# Fitting a minibinder to a zinc transporter's substrate-binding protein

An arginine stands at the edge of a greasy patch on this target, offering a positive charge beside a stretch of methionine, leucine and proline. The target is the zinc ABC transporter substrate-binding protein from Alloprevotella, and the design facing it is a helical minibinder of 91 residues.

Target sequence: MRIRFLFLLLLIPLFWTCKNDKTGYKPLISVSIEPLRNIVEHLAGDYYKVVTLTPVGASPETYEPTPKQLMDVSNSRLYFAIGTLGFERQQLERMKETAPTLKVYTVSDGISLLAAKHEGHSDSTDPHIWMSPKNVVQMARNVCNALCKNDPKHTEVYKKKLAELERHADEVDRRIRLMVSKVRYRNFLIYHPALAYFASEYGFHQLTIEQDGKEPSGDHLATIITEAKAAEVHIIFLPREFKGRSVKPISKATGARVVIINPLAYRWDNEAIAIAKSLAAQ

Starting binder: MSDDDLYRFFDEDFAEYMRRKYGLSDEFVRLFRSLRREFPGMSKSDAFFAFLRLYRRMYEANGGRLDEEFREMFLALFYAFLKFLDRRNRQ

This is the structural model for those sequences.
Amino acid sequence: MRIRFLFLLLLIPLFWTCKNDKTGYKPLISVSIEPLRNIVEHLAGDYYKVVTLTPVGASPETYEPTPKQLMDVSNSRLYFAIGTLGFERQQLERMKETAPTLKVYTVSDGISLLAAKHEGHSDSTDPHIWMSPKNVVQMARNVCNALCKNDPKHTEVYKKKLAELERHADEVDRRIRLMVSKVRYRNFLIYHPALAYFASEYGFHQLTIEQDGKEPSGDHLATIITEAKAAEVHIIFLPREFKGRSVKPISKATGARVVIINPLAYRWDNEAIAIAKSLAAQ
Amino acid sequence: MSDDDLYRFFDEDFAEYMRRKYGLSDEFVRLFRSLRREFPGMSKSDAFFAFLRLYRRMYEANGGRLDEEFREMFLALFYAFLKFLDRRNRQ
Repeated sequence: MRIRFLFLLLLIPLFWTCKNDKTGYKPLISVSIEPLRNIVEHLAGDYYKVVTLTPVGASPETYEPTPKQLMDVSNSRLYFAIGTLGFERQQLERMKETAPTLKVYTVSDGISLLAAKHEGHSDSTDPHIWMSPKNVVQMARNVCNALCKNDPKHTEVYKKKLAELERHADEVDRRIRLMVSKVRYRNFLIYHPALAYFASEYGFHQLTIEQDGKEPSGDHLATIITEAKAAEVHIIFLPREFKGRSVKPISKATGARVVIINPLAYRWDNEAIAIAKSLAAQ
Repeated sequence: MSDDDLYRFFDEDFAEYMRRKYGLSDEFVRLFRSLRREFPGMSKSDAFFAFLRLYRRMYEANGGRLDEEFREMFLALFYAFLKFLDRRNRQ
């Protein structure tokens, strides 16, 4: 019954009239997160409306898009994905089957991916590639290539906008390196390990509070406090999309300063600089 | 509204509304009613993608030109459908 019904849905021609109501039209591009919207709007915002699936303050790993958002995704010309976020992996394959004219591009091509380091035995990759300005350059190149392939009449505009973004990201990288070049304390705590690419790029070591994607047990909390003291941790980062109830007790026990960060900020550049400033001010 | 009232709407009032508003064929209405009969055992994800497939066919058949009023109506019907599905799954 279900298989036959699904085939009927696929095979039946639709015969109805529709109003030709085309006012203020821009074709749609959808992206998973706000840092991607920043990149894509810089390149293509003159020609496309760019919409982000994950709203401000929500975790892309746990957020479930609304039906309206998914209908908007199905109407998009292009979708740009990190490729490893939970919703992307689960929903985009069904979306491609349902809306085969949608073109989906993963922006991580050509980036050296880091393993996700969780307590437990997960072998997943860390998705937070945009936390390195050098990776933002490669992501922007991948977006530009997709735009030129699918909208070749604007190729020269896309390439010019790409060059602007490349210069900007290189300057952000240079500023961060200068700010952190002489920082003594290279270990920091973070609730959810969003800064692996930043840490790898600039010579830091992130220590994770979260245990198997959840709040740590009381026994594990005591272990984290002991490790933080031994590692001379002075900063605890709390990504704003997490409650991180264990962060206050750890801060009180270690004396480490709590800094709220937004790895999902539209202005990835301002956020990366703010993180560097916090590390330099220790 | 009772479950019987909502089923009656989808069977009778929905067809007339769609015919009047958008000129939709009785074939579309029959297909929608067939989808509805599959509700026992249908997950929310299955229901969504079945509705999305129907929406996509209408969208593409009209050259990608369905107005916002049609989209909002379609969403309202989908949310009503999920409410039904939730009630039936709790029996």

Every structure and binding effect here is a computed prediction, and nothing has been measured.

That arginine is the target's Arg94, which forms a hydrogen bond with Ser45 and a salt bridge with Asp46 on binder helix 4. The same helix continues past the target's Met95, Met71 and Asn75, while binder helix 5 covers the target's Pro67. Each trial makes one or more swaps in the best design so far, called the reference, and is judged against it.

## The middle of helix 4

The first trial, F48M, replaces a binder ring that rests against the target's Pro67 and Leu70. The variant is a better predicted binder and becomes the reference. Met48 only grazes the target's Pro65 and Leu70, but the binder shifts, bringing its Leu52 against Leu70. A flexible side chain may let the helix settle more comfortably.

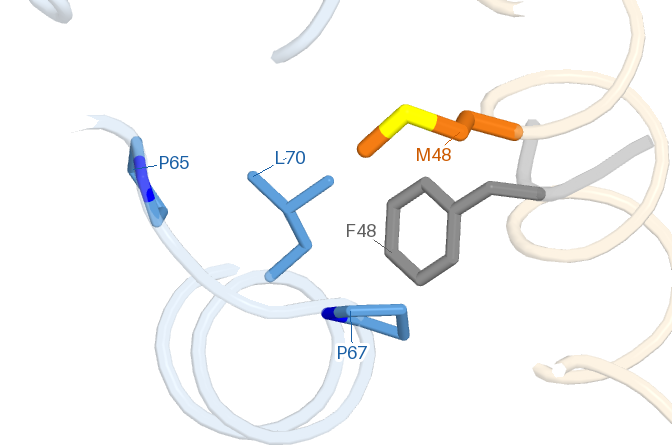
F48M, with the old side chain in gray, the new one in orange, and the target's Pro65, Pro67 and Leu70 in blue. Here and below, any dashes link polar atoms that lie close in one sampled model; some don't hold up in repeat predictions, and the text doesn't count them.

One turn along, L52M alters a leucine touching the target's Leu70, Met71, Met95 and Thr98. This swap is predicted to boost binding and is kept. Met52 retains Met95 and Thr98 and trades the others for the target's Val73 and Ser74, so its longer nonpolar chain may suit the breadth of this patch.

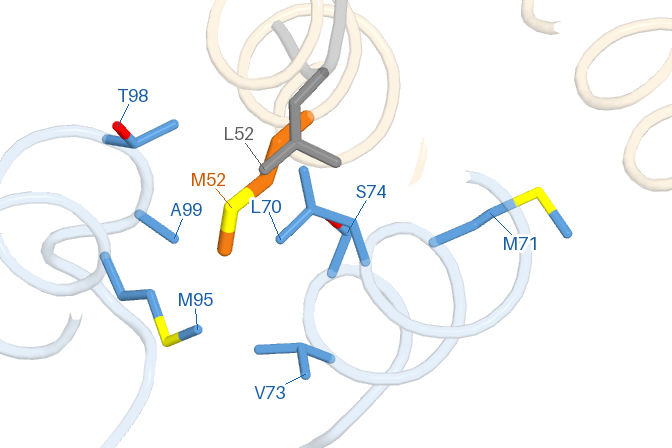
L52M among the target's Leu70, Met71, Val73, Ser74, Met95 and Thr98.

## The flanks of the site

On binder helix 3, S34E puts a negative charge where serine just brushes the target's Leu8. Predicted binding is about the same, and the reference stands. The binder moves somewhat, and Glu34 finds no lasting partner, which may be why its charge matters little.

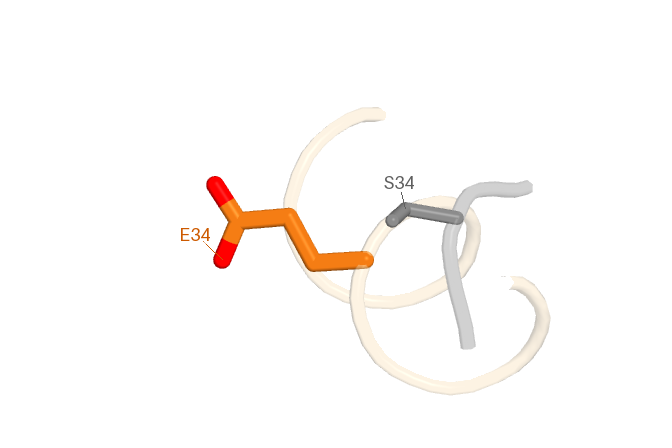
S34E, with the old binder overlaid on the new pose and no target residue near enough to draw.

In S25R+R71T, the binder's loop serine starts against the target's Phe15, while its helix 5 arginine pairs with the target's Asp72 near the like-charged Lys68. The combination underperforms badly in silico and is dropped. In the shifted pose, Arg25 has no steady partner, Thr71 hardly reaches the target's Met71, and other binder contacts with Phe15, Trp16 and Thr98 disappear. Either swap, or both, could be responsible.

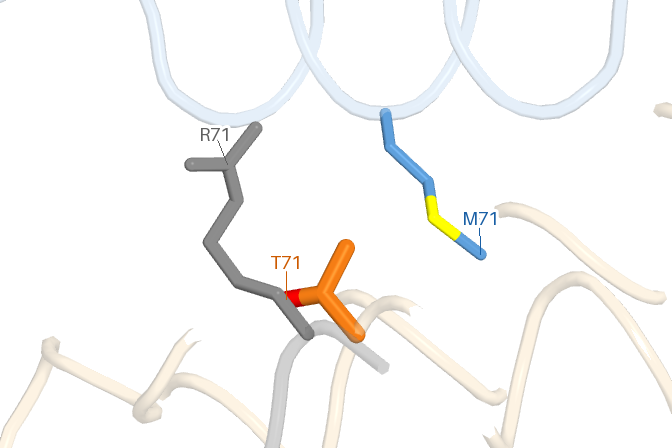
R71T beside the target's Met71, with the old binder overlaid on the new pose.

## Beside the target's Arg94

F49M replaces the binder ring lying against the target's Arg94, Met95 and Thr98. It comes out behind in the prediction. Met49 touches the target's Leu70 and Arg94 but gives up Met95 and Thr98, suggesting that a thin chain covers this surface less well than a flat ring.

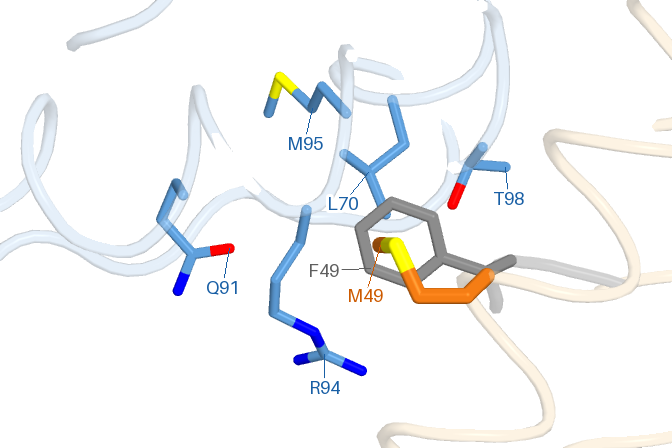
F49M with the target's Leu70, Arg94, Met95 and Thr98.

F49S exchanges the same ring for a small polar group. This variant is predicted to bind far more weakly, so Phe49 stays. The binder cannot be placed reliably, plausibly because so much nonpolar surface has gone.

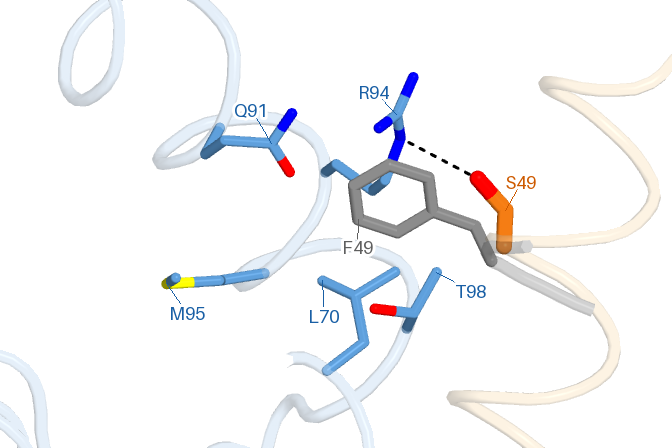
F49S near the target's Gln91, Arg94, Met95 and Thr98.

## Helix 5 and the target's Met71

R71N+F74Y changes the binder arginine near the target's Lys68 and Asp72, along with a phenylalanine that skims the target's Met71. The pair outperforms the reference in silico, and both swaps are carried forward. Asn71 and Tyr74 each settle against Met71. Elsewhere, binder Lys44 gains a salt bridge to target Glu64 and binder Phe78 meets Leu70, although binder Tyr55 loses its hydrogen bond to Asn75 and Met48 leaves Pro67. Better cover for Met71 and less repulsion from Lys68 may help, but neither swap can be credited alone.

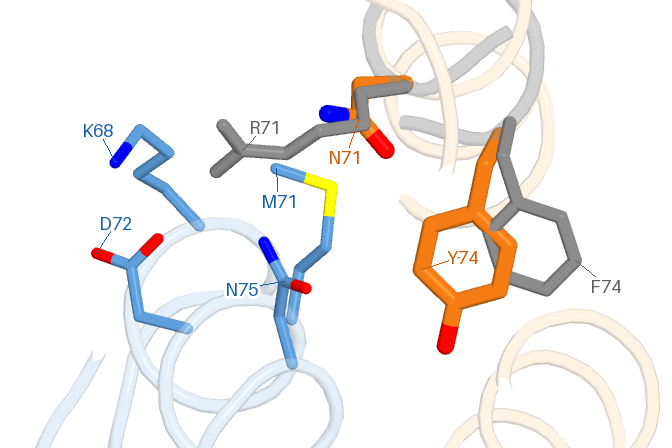
R71N+F74Y with the target's Lys68, Met71, Asp72 and Asn75.

## Helix 3, behind the contact surface

L35A shortens a binder leucine that makes no consistent contact with the target. The result is a much poorer predicted binder and is discarded. Ala35 makes none either, yet the pose moves and the new contacts of binder Lys44, Tyr74 and Phe78 vanish. The leucine may brace the binder's own fold.

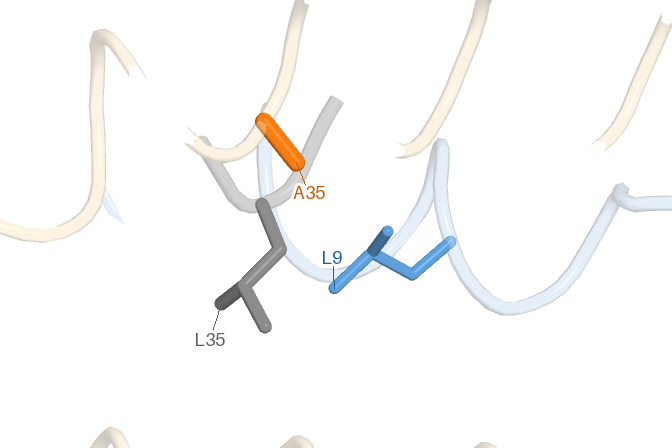
L35A and the target's Leu9, with the old binder overlaid on the new pose.

L31F enlarges another binder leucine without a steady target partner. The variant is predicted to bind more tightly and takes over as the reference. The pose adjusts, but Phe31 also stays off the target, so direct contacts do not explain the gain.

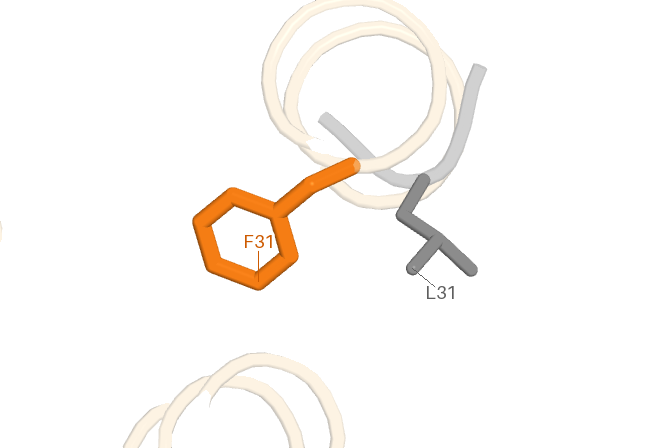
L31F, with the old binder overlaid on the new pose and no target residue within drawing range.

## Around the target's Thr98, and along helix 3

F49Y adds a hydroxyl to the binder ring, which now touches the target's Gln91, Arg94, Met95 and Thr98. The swap is predicted to diminish binding and is not kept. Tyr49 hydrogen-bonds to Gln91 and retains the other contacts, but that bond may not repay the cost of taking a polar group out of water.

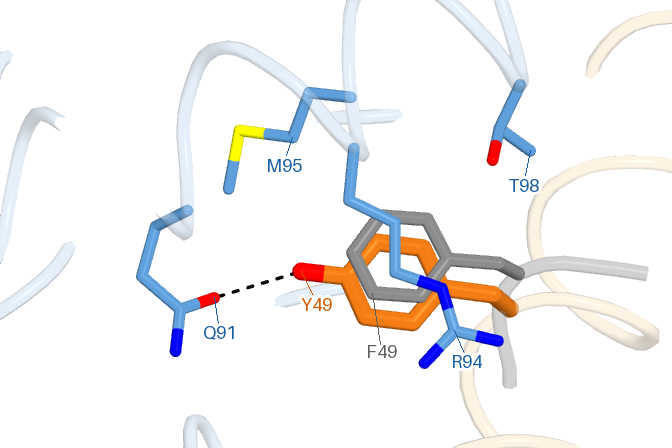
F49Y against the target's Gln91, Arg94, Met95 and Thr98.

S34E returns on the current reference, where the serine has no regular target contact. The prediction is essentially level, and serine stays. Glu34 again finds no partner, while a shift parts binder Arg53 from target Thr98 at no evident cost.

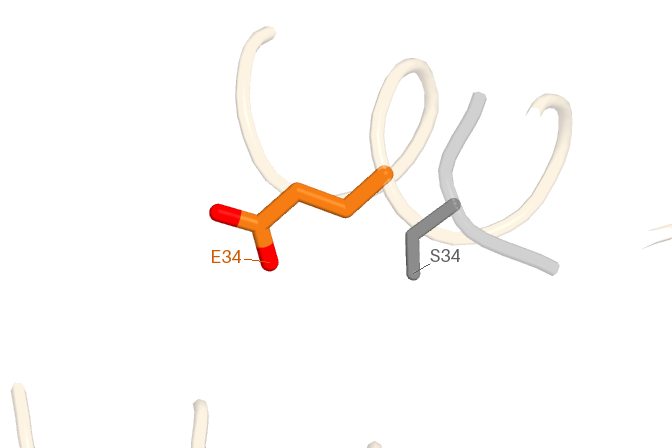
S34E, with no target residue close enough to show.

R53H replaces the helix 4 arginine that leans on the target's Thr98. It underperforms in silico and is set aside. As the pose shifts, binder His53 and Arg56 gain hydrogen bonds to the target backbone at Thr98 and Thr101, respectively. These contacts leave the decline unexplained.

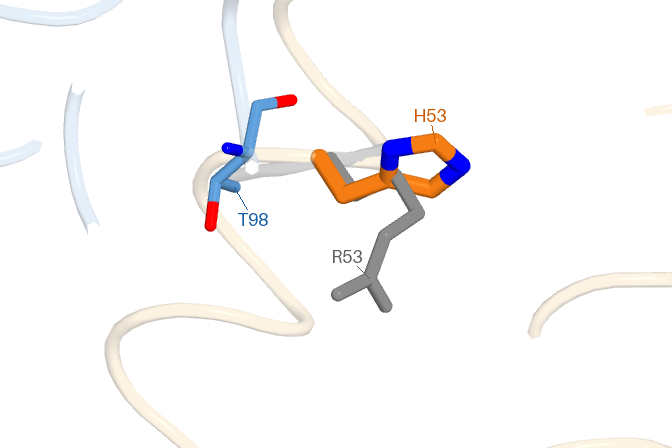
R53H next to the target's Thr98.

F49Y+R53H changes both of these neighbors of the target's Thr98 at once. The pair comes out far behind in the prediction, leaving the reference unchanged. The binder adopts a different pose, with Tyr49 bonding to the target backbone at Gln91 and Met95, and His53 meeting the target's Leu6. Each swap is unfavorable alone, and together they seem to unseat helix 4.

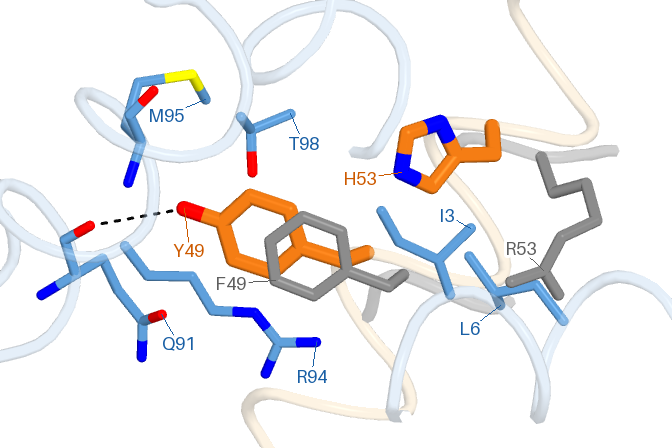
F49Y+R53H with the target's Leu6, Gln91, Arg94, Met95 and Thr98, the old binder overlaid on the new pose.

Back on helix 3, F28L trims a ring in faint contact with the target's Leu6. Predicted binding hardly changes, and the swap is not adopted. Leu28 has no steady target contact, and the shifted binder's Arg56 no longer rests on target Ser74. The ring apparently adds little that leucine cannot.

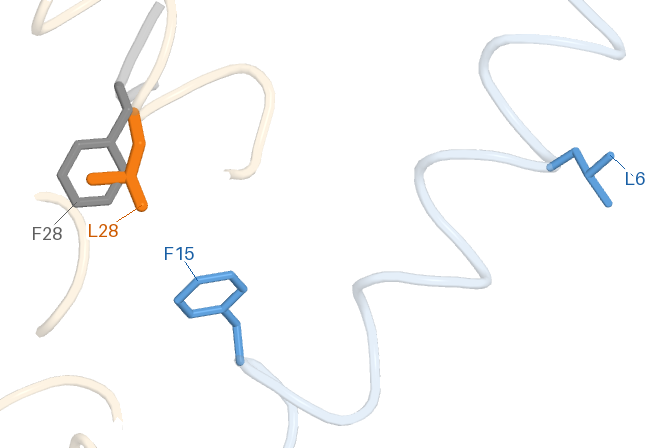
F28L near the target's Leu6 and Phe15.

## Across helices 4 and 5

N62D turns a neutral binder amide, lying against the target's Trp16, into a carboxylate. This is predicted to diminish binding sharply, so asparagine stays. The pose shifts and Asp62 loses the contact, perhaps because a charged group prefers water to an aromatic neighbor.

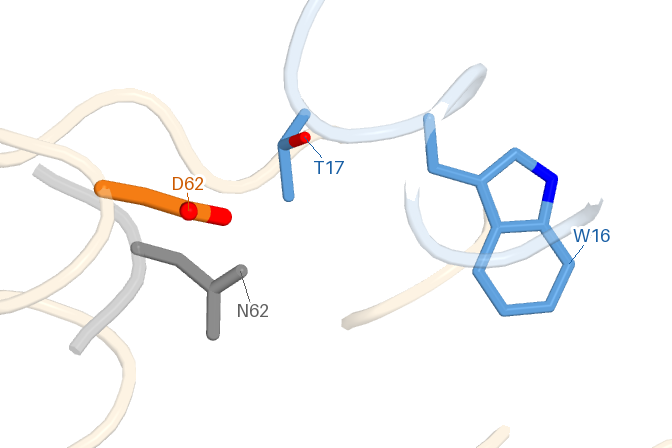
N62D with the target's Trp16 and Thr17.

F78D replaces the helix 5 ring covering the target's Pro67 and Leu70. The variant is a far poorer predicted binder and is rejected. In a different pose, Asp78 hydrogen-bonds to the target's Thr66 and the backbone of Lys68. A short, charged side chain probably cannot shelter the nonpolar patch as the ring does.

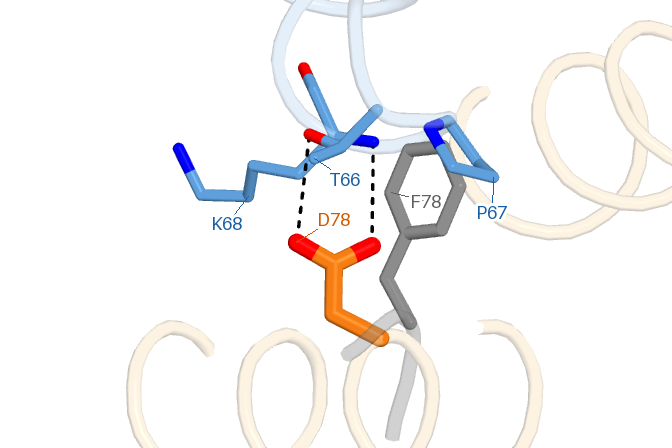
F78D by the target's Thr66, Pro67 and Lys68, with the old binder overlaid on the new pose.

F49E puts an acid in place of the binder ring that meets the target's Gln91, Arg94, Met95 and Thr98. The design is predicted to bind much more weakly, and the reference holds. No dependable pose emerges. Despite the positive charge on Arg94, the ring's nonpolar surface seems to matter more than a possible salt bridge.

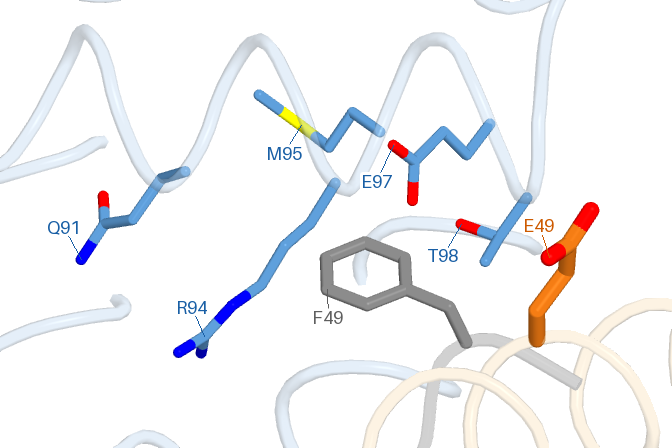
F49E among the target's Gln91, Arg94, Met95, Glu97 and Thr98.

## What the whole site asks for

The best design carries L31F+F48M+L52M+R71N+F74Y. It is a far better predicted binder than the start, and its interface is modelled with confidence.

Final binder: MSDDDLYRFFDEDFAEYMRRKYGLSDEFVRFFRSLRREFPGMSKSDAMFAFMRLYRRMYEANGGRLDEEFNEMYLALFYAFLKFLDRRNRQ

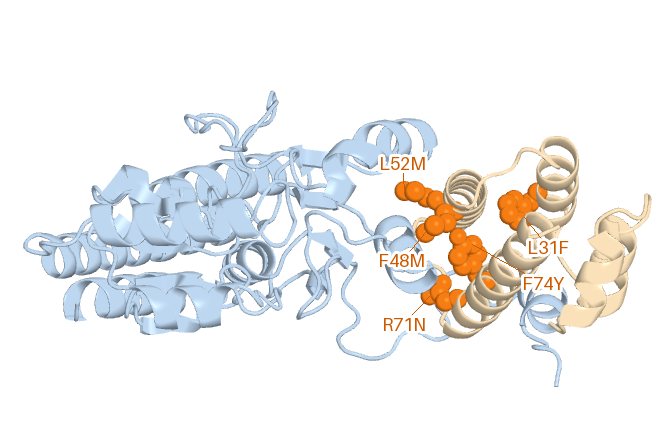
The final complex, with the target in pale blue, the binder in pale orange and side chains that differ from the start as orange spheres.

The predictions favor a nonpolar center on binder helices 4 and 5. At position 49, facing the target's Arg94 and Met95, phenylalanine beats every alternative tried. Flexible methionines suit positions 48 and 52 around the target's Leu70, and a ring at 78 covers Pro67 alongside binder Leu75 and Tyr79. Binder Asn71 and Tyr74, tested only together, are favored against the target's Met71.

Polar contacts border this center. Binder Ser45 and Asp46 hold the target's Arg94, and binder Arg56 bonds to the backbone of target Ser74 and Ser76, though no trial tests these positions. The predictions also prefer neutral asparagine to aspartate at binder position 62, arginine to histidine at 53, and the bulkier nonpolar option at 31 and 35, away from the target.

They disfavor acids at 49, 62 and 78, a small or polar residue at 49, and cutting back Leu35. In these models, a new hydrogen bond is a poor trade for a well-fitted nonpolar contact.